# Fitting a nanobody to a protein-glutamate methylesterase

A surface that mixes exposed hydrocarbon with charged and polar groups poses a double problem: a binder must shield the greasy parts from water without burying polar atoms unpartnered. The site considered here, on a protein-glutamate methylesterase from unclassified Eubacteriales, presented such a mixture across its helices and loops.

Target sequence, possibly a single domain of the protein: MKPEIIAIASSTGGPSALRKICARLSEKIDVPIVIVQHMPKGFISSFAESLNVISRLRVKEAAEGEKLESGVVYIAPGGVHMIITSERNYKTVRMEESQALNGVKPAADRLFMSISDTYKGKNILAVVVTGMGKDGTIGVQYIKSNCNCYCITESKKTSVIYGMPKSVYEAGLSDMEVDLDKIADEINKIVVGWGS

Starting nanobody: QVQLQESGGGSVQAGGSLRLSCVASGSIFGIYSMDWYRQAPGKQRELVAGILIEGEKAYGDFVKGRFTISRDNAKNTVYLQMDSLKPEDTAVYYCAADVLTLRGLFLEYWGHGTQVTVSS

This is the structural model for those sequences.
């Protein structure tokens, strides 16, 4: 099952985890990747650029109203919720100014709920890695209710903080537990295909 | 351009306490996270504690309430108060930080480490 979008949630320990993932993602990935990292507004642009430098894919801070392009990684801005909406022939990023969800803004749950609504019946790859709390769990539940969702959680062994992946796993929503250094390999296998 | 310097390590008997400090200096606009890691010989490095700029704290499972992390954002300093020390806490303790530099770069920096030795 090839996903039409990849959605990643991270928090505490996330910058290190996302560096390791982004450094090993294949340039052949031909679907958009959207990421929530719990991080204040003043840090996101520079963080996205730090990932861009080490990645074979373009990594950028998402902008209001932009079209999701194949093979581009979009990092949610700080201080707002990032959501995905449908246009006639493409998907668009929008920024939603609303209350914090799970005590955070951006929230992975809000992004994932928007993907659930926008990609009904479609194939989704959700990835939840290190972080404190349970942001992402309700969102994965929504995606699995409306879409064909495969969900990867970071293992306890490699998680800096085994909170968010634990919450998803204990809710019965994880399809595979993966050590951090293998997560990009699994993403590449699912999207691009097995082996060379 | 940015340097992290740990201090406060040393030797102590089991049940004792130590307080580690780490000071970040250089061209700093802001520090997103300041963390303590440790590594014992032959073991993988592991998180001891981390603290974000807005004060959110996280601890490794092995800490079990024995250690307390705090930071002073005005001084770009993180502290680790270690109480009820055990011989298995013996390790080199490293300070790490995700820093936004004055040049607008978001980079990870590490200190050189400070030895903590807990004797039985």
């Amino acid at each position: 099952m090839k996903p039409e979008i990849i959605a990643i949630a991270s928090s505490t320990g996330g910058p290190s985890a996302l560096r390791k993932i982004c450094a090993r993602l294949s340039e052949k990935i031909d679907v958009p990747i959207v990421i929530v990292q719990h991080m204040p507004k003043g840090f996101i642009s520079s963080f996205a650029e730090s990932l861009n430098v080490i990645s074979r894919l373009r990594v950028k801070e998402a902008a209001e109203g932009e079209k999701l392009e194949s093979g581009v990684v979009y990092i949610a801005p700080g201080g707002v919720h990032m959501i995905i909406t449908s246009e006639r022939n493409y998907k668009t990023v929008r920024m939603e100014e609303s209350q914090a969800l799970n005590g955070v803004k951006p929230a992975a749950d809000r992004l994932f709920m928007s993907i659930s609504d926008t990609y009904k019946g479609k194939n989704i790859l959700a990835v939840v890695v290190t972080g404190m709390g349970k942001d992402g769990t309700i969102g994965v539940q929504y995606i699995k209710s409306n879409c064909n969702c495969y969900c990867i959680t970071e293992s306890k062994k490699t998680s800096v903080i085994y909170g968010m992946p634990k919450s998803v796993y204990e809710a019965g929503l994880s399809d595979m537990e993966v050590d951090l250094d293998k997560i990009a390999d699994e993403i590449n296998k699912i999207v691009v295909g097995w082996g060379s | 351009q940015v340097q992290l310097q740990e201090s406060g390590g040393g030797s102590v008997q089991a049940g004792g306490s130590l307080r580690l400090s780490c000071v970040a200096s250089g061209s700093i606009f802001g520090i997103y996270s300041m963390d303590w890691y440790r590594q014992a010989p032959g073991k993988q490095r592991e998180l001891v504690a981390g603290i974000l700029i807005e004060g959110e704290k996280a601890y490794g499972d092995f800490v079990k309430g024995r250690f307390t992390i705090s930071r002073d954002n005005a001084k770009n300093t993180v502290y680790l108060q270690m109480d009820s020390l055990k011989p298995e806490d013996t390790a080199v303790y490293y300070c790490a930080a995700d820093v936004l530099t004055l040049r607008g770069l978001f980079l990870e920096y590490w200190g050189h480490g400070t030895q903590v030795t807990v004797s039985s």

All structures and outcomes came from computation, and none was measured experimentally. Numbering was sequential along each chain, with no antibody scheme applied. Each trial made a mutation in the best design so far, called the parent.

In the starting model, target Phe43 was surrounded by residues from all three of the binder's complementarity-determining regions: Tyr32 of CDR1, Ile53 of CDR2, and Leu100 and Phe106 of CDR3. Binder Asp98 formed a salt bridge with target Arg19, and the backbone of binder Gly104 hydrogen-bonded to target Ser46. Binder Leu47 and Ala58 covered a second patch, at target Val160 and Ile161.

## The CDR3 and CDR1 side of the interface

Trial 1 introduced F106L in CDR3, and predicted affinity increased. Leucine retained the phenylalanine's contacts with target Met39, Phe43, Ser46 and Phe47, while its backbone gained hydrogen bonds to target Arg19, Ser50 and the main chain of Ser46. Neighbouring binder Leu105 also settled against target Glu49 and Ser50. The smaller side chain probably let the loop sit closer while still covering the hydrophobic patch. This design became the parent.

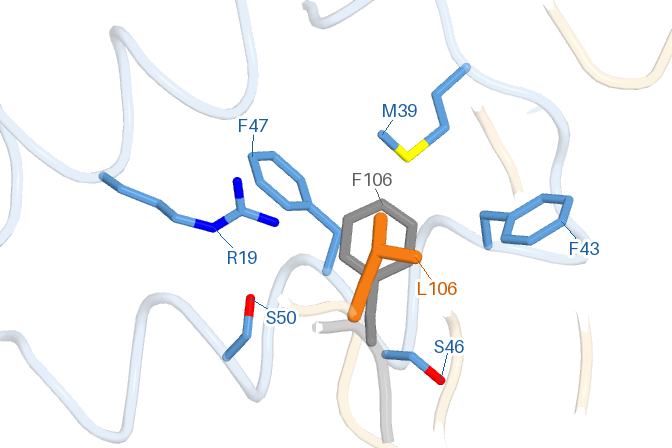
F106L with target Arg19, Met39, Phe43, Ser46, Phe47 and Ser50, showing the old side chain in gray, the new one in orange and target residues in blue. Only one of the repeated predictions is pictured each time, with dashes for its possible hydrogen bonds; the description keeps to bonds found in a majority of the models.

In trial 2, the CDR1 mutation S33T gave a poorer predicted binder and was dropped. Neither serine nor threonine made a lasting contact with the target, so the contacts did not explain the loss. Threonine's extra methyl group may have disturbed the binder next to its Tyr32.

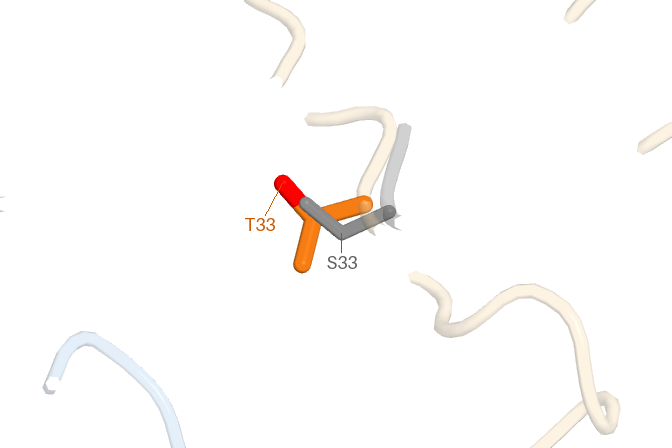
S33T, with no target residue near enough to be drawn.

With L106W in trial 3, the modelled interface deteriorated sharply, and the parent was retained. Leucine had nestled among target Met39, Phe43, Ser46 and Phe47, whereas the tryptophan variant could not be placed reliably. The bulky indole was presumably too large for a space that already favored leucine over phenylalanine.

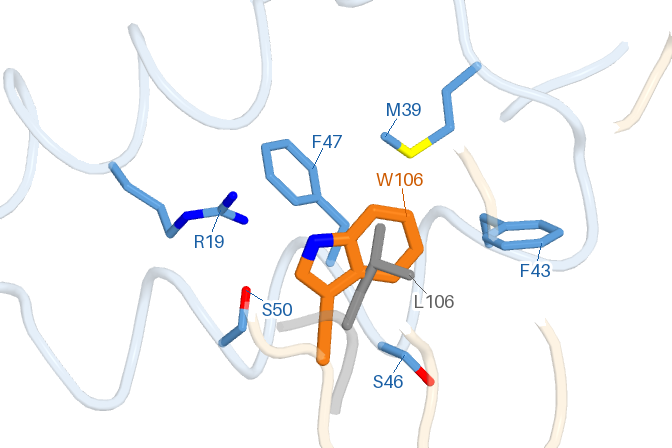
L106W beside target Met39, Phe43, Ser46 and Phe47.

Trial 4, G30A in CDR1, left predicted affinity essentially unchanged. Glycine had only grazed target Phe43, and alanine's methyl group now rested against it. The added contact brought no evident benefit, perhaps because other binder residues already covered much of that ring. Gly30 was kept.

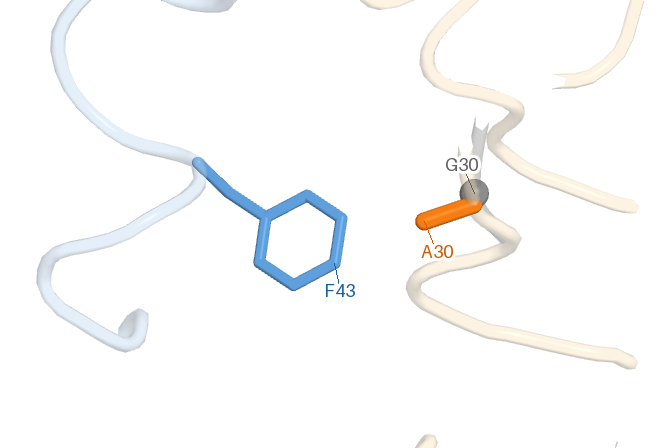
G30A next to target Phe43.

The CDR3 variant of trial 5, L105W, was predicted to bind far worse and was discarded. Leucine had lain against Glu49 and Ser50 on a target helix; with tryptophan, no dependable binding geometry emerged. Even polar residues offer methylene groups for a leucine to cover, but this surface may have had no room for a broad, rigid ring system.

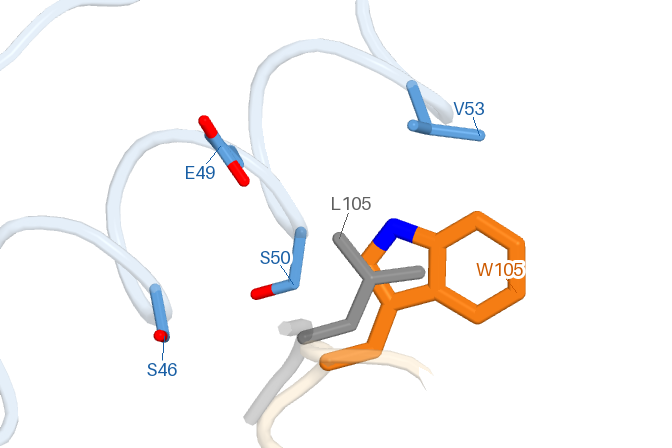
L105W with target Ser46, Glu49, Ser50 and Val53.

Y32V, made in CDR1 in trial 6, greatly decreased predicted affinity, so tyrosine stayed. Binder Tyr32 had hydrogen-bonded to the backbone of target His38 and pressed against target Met39, Pro40 and Phe43. The variant's position on the target was uncertain, but short, branched valine probably lacked the reach for that packing, and it had no hydroxyl to offer.

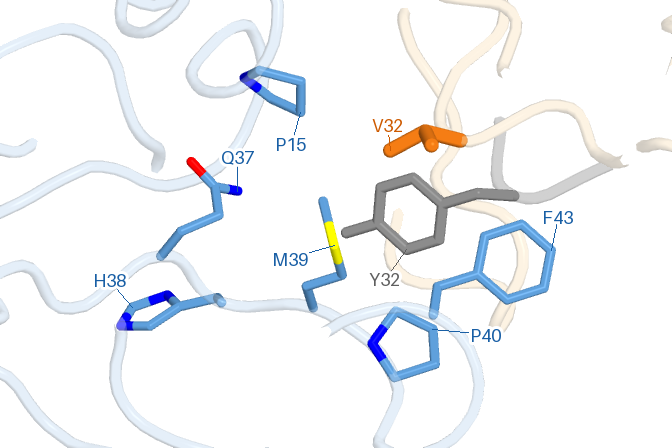
Y32V near target Pro15, His38, Met39, Pro40 and Phe43.

Trial 7 placed E108W in CDR3 and proved far inferior by the score. Glutamate had lightly brushed target Ser16 and Arg19, and tryptophan brushed only Arg19. Elsewhere, binder Ala58 lost a contact that the parent made with target Met132, and binder Leu106 lost its main-chain hydrogen bond to target Ser46. Adding bulk, or removing a negative charge near the arginine, may have shifted the whole binder. Glu108 remained.

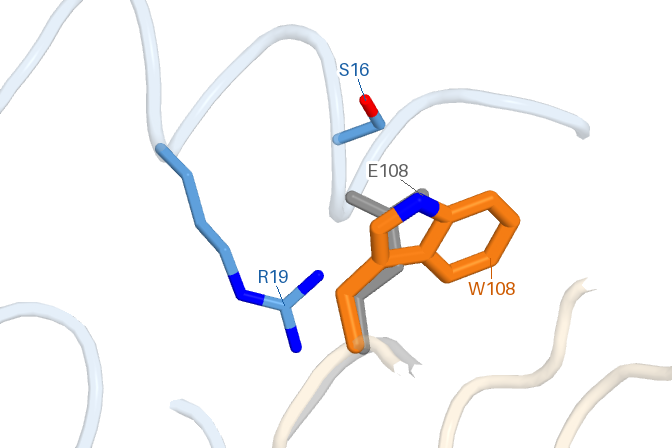
E108W alongside target Ser16 and Arg19.

In trial 8, Y32M produced a much poorer predicted binder, which was set aside. No trustworthy arrangement replaced the tyrosine's contacts with the target loop from His38 to Phe43. Methionine is longer and more flexible than valine, so hydrophobicity with extra reach was apparently not enough.

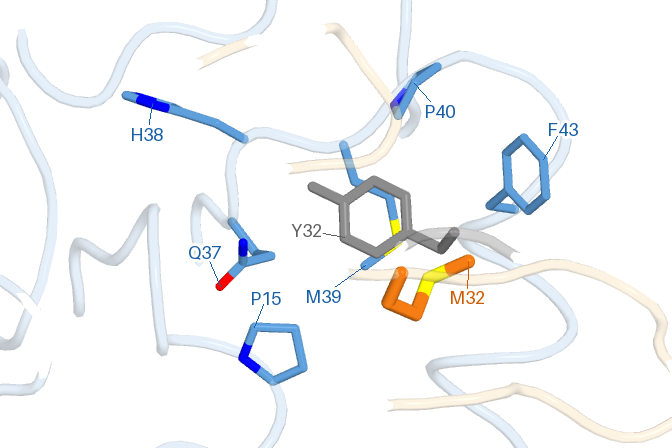
Y32M with target His38, Met39, Pro40 and Phe43.

Predicted affinity fell steeply with L105R in trial 9, and the parent stood. Arginine might in principle have paired with target Glu49, which leucine had touched along with Ser50, but the complex could not be modelled with confidence. The result suggested that compact nonpolar packing mattered more here than a complementary charge.

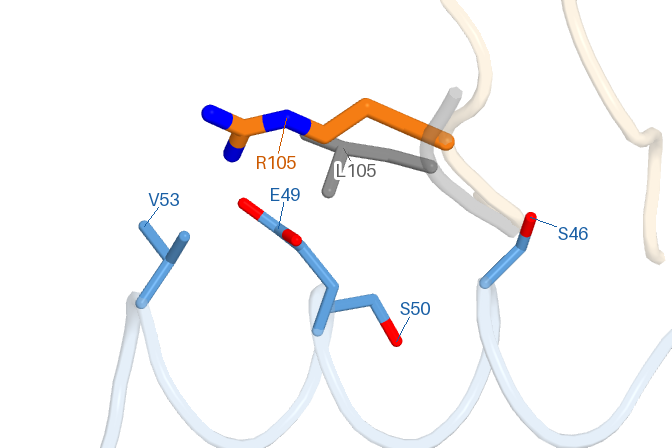
L105R beside target Ser46, Glu49, Ser50 and Val53.

## CDR2 and the target loop around Pro40

Trial 10 made L52N in CDR2, and the modelled interface improved. Neither side chain engaged the target persistently, but nearby binder Glu54 gained a contact with target Pro40. The effect was probably indirect, with the polar asparagine favoring a slightly different loop shape. The parent now carried L52N+F106L.

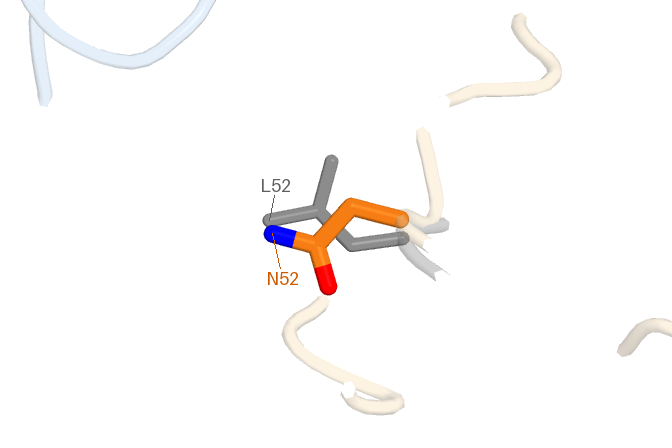
L52N, with no target residue within drawing range.

Y32Q, in trial 11, was predicted to bind much worse than this new parent and was rejected. Glutamine can form hydrogen bonds, yet the variant found no convincing placement, whereas tyrosine had bonded to target His38. A flexible amide seemed no substitute for a flat ring against target Met39, Pro40 and Phe43.

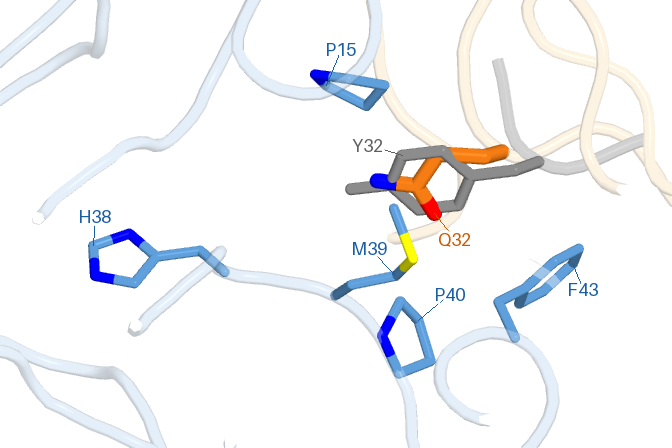
Y32Q near target Pro15, His38, Met39, Pro40 and Phe43.

Trial 12 repeated S33T on the current parent, and predicted affinity decreased. Binder position 33 again had no stable partner on the target, although framework Gln44 of the binder lost its contact with target Lys157. A penalty in both backgrounds suggested a structural preference for serine, which was retained.

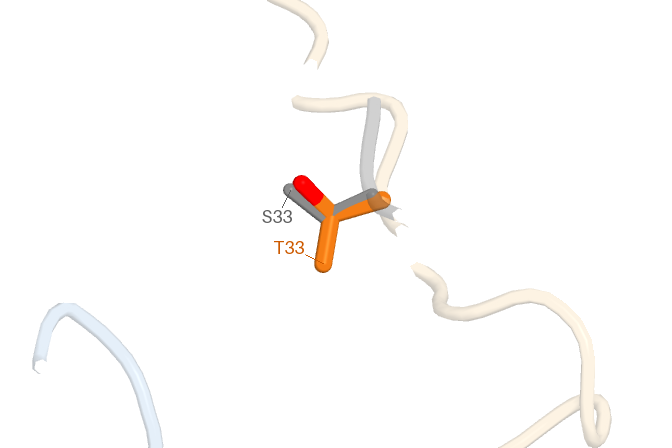
S33T, with no target residue close enough to appear.

## CDR3 along the target helix

The L106A variant of trial 13 was greatly inferior by the score and was not kept. It yielded no reliable complex, and a lone methyl group could hardly have replaced leucine against target Met39, Phe43 and Phe47. Taken with phenylalanine and tryptophan, alanine pointed to an optimum of intermediate size: enough to fill the space without holding the backbone away.

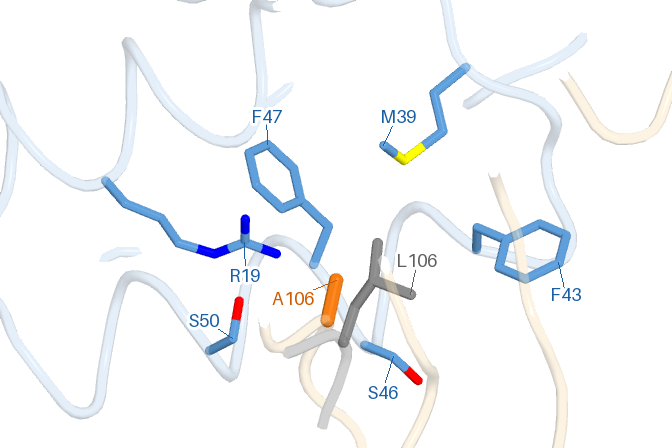
L106A laid onto the earlier design's pose, with target Met39, Phe43, Ser46 and Phe47.

In trial 14, L105V made the modelled interface deteriorate severely, leaving the parent in place. Leucine had reached target Glu49 and Ser50, while the valine variant's binding mode was unresolved. Valine is also aliphatic, but it is shorter and branches nearer the backbone. With tryptophan and arginine also disfavored, the position appeared to depend on leucine's particular shape.

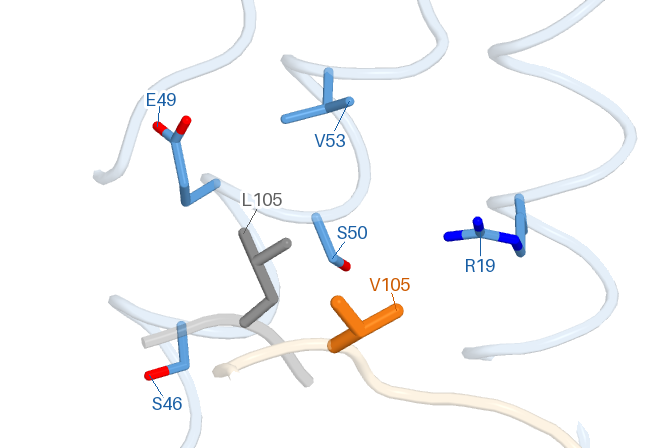
L105V with target Arg19, Ser46, Glu49, Ser50 and Val53.

## CDR1 and the rim of the site

Trial 15 tested Y32F, which was predicted to bind worse and was not adopted. Phenylalanine preserved the packing with target Met39, Pro40 and Phe43 but lacked the hydrogen bond to target His38, and binder Ala58 lost touch with target Met132. The penalty was milder than with valine, methionine or glutamine, implying that the ring supported the binding geometry and the hydroxyl added to it.

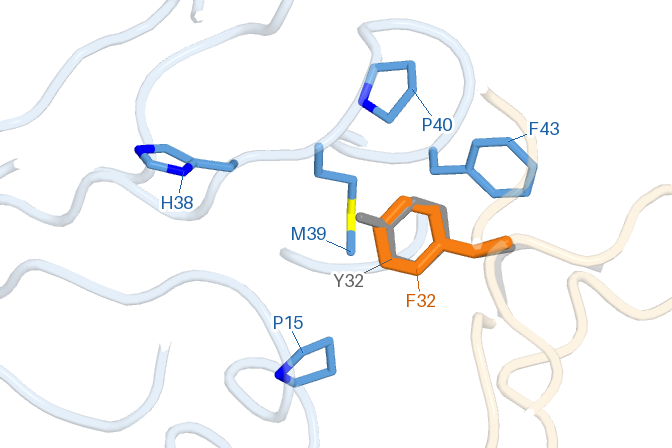
Y32F beside target Pro15, His38, Met39, Pro40 and Phe43.

F29R, the CDR1 mutation of trial 16, gave a better predicted binder. Neither residue held a steady contact with the target, and the contacts offered no explanation. Arginine may simply have suited a position open to water better than phenylalanine did. The mutation was carried forward, making the parent F29R+L52N+F106L.

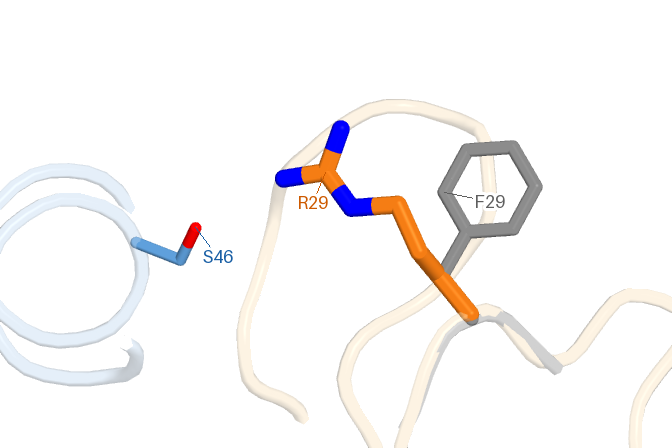
F29R with target Ser46.

With S33E in trial 17, predicted affinity decreased greatly, and serine was kept. Unlike serine, glutamate just reached target Thr12 and Gly13, and binder Asp98 gained a contact with target Pro15. However, binder Gln44 and Ala58 parted from target Lys157 and Met132, respectively, and binder Leu106 lost its main-chain bond to target Ser46. As with threonine, a larger residue here seemed to unsettle the fit elsewhere.

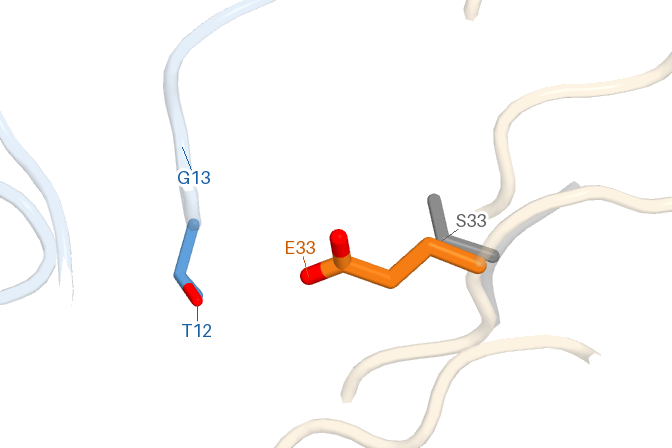
S33E near target Thr12 and Gly13.

Trial 18 introduced L107R in CDR3, which was inferior by the score and left the parent unchanged. Leucine had skimmed target Arg19 and Ser50; arginine skimmed only Arg19. Binder Glu56 replaced Ala58 against target Met132, and the main-chain bond from binder Leu106 to target Ser46 disappeared. Repulsion between the arginines may have nudged the loop aside.

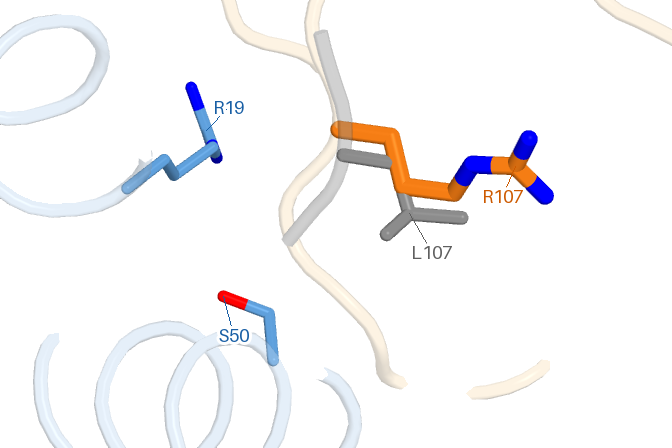
L107R alongside target Arg19 and Ser50.

## The interface as a whole

The best design was F29R+L52N+F106L. It was predicted to bind far better than the starting nanobody, and its interface was modelled with confidence.

Final sequence: QVQLQESGGGSVQAGGSLRLSCVASGSIRGIYSMDWYRQAPGKQRELVAGINIEGEKAYGDFVKGRFTISRDNAKNTVYLQMDSLKPEDTAVYYCAADVLTLRGLLLEYWGHGTQVTVSS

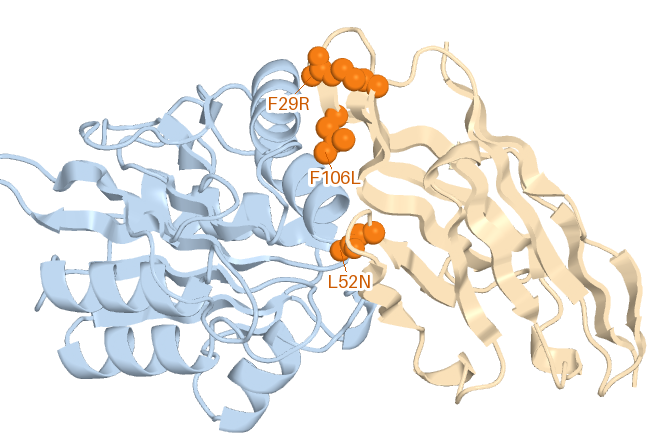
The whole final complex, with the target in pale blue, the binder in pale orange and the side chains that differ from the start as orange spheres.

The predictions favored a binder that enclosed target Met39 and Phe43 in closely fitted side chains while hydrogen-bonding around them. Among the residues tried, this meant tyrosine at binder position 32, for its ring and hydroxyl; leucine at 106, with its backbone bonded to target Arg19, Ser46 and Ser50; and leucine at 105 against the helix. Binder Ile53 and Leu100 at target Phe43, the salt bridge from binder Asp98, and binder Gln44, Leu47 and Ala58 around the second patch also formed part of the interface, although none was mutated.

Away from direct contact, the predictions favored the binder's polar Arg29 and Asn52 over the original hydrophobic residues, together with a small Ser33. They argued against removing the ring at 32, putting a very large or very small residue at 106, replacing leucine at 105 even with valine, or bringing arginine at 107 or tryptophan at 108 close to target Arg19.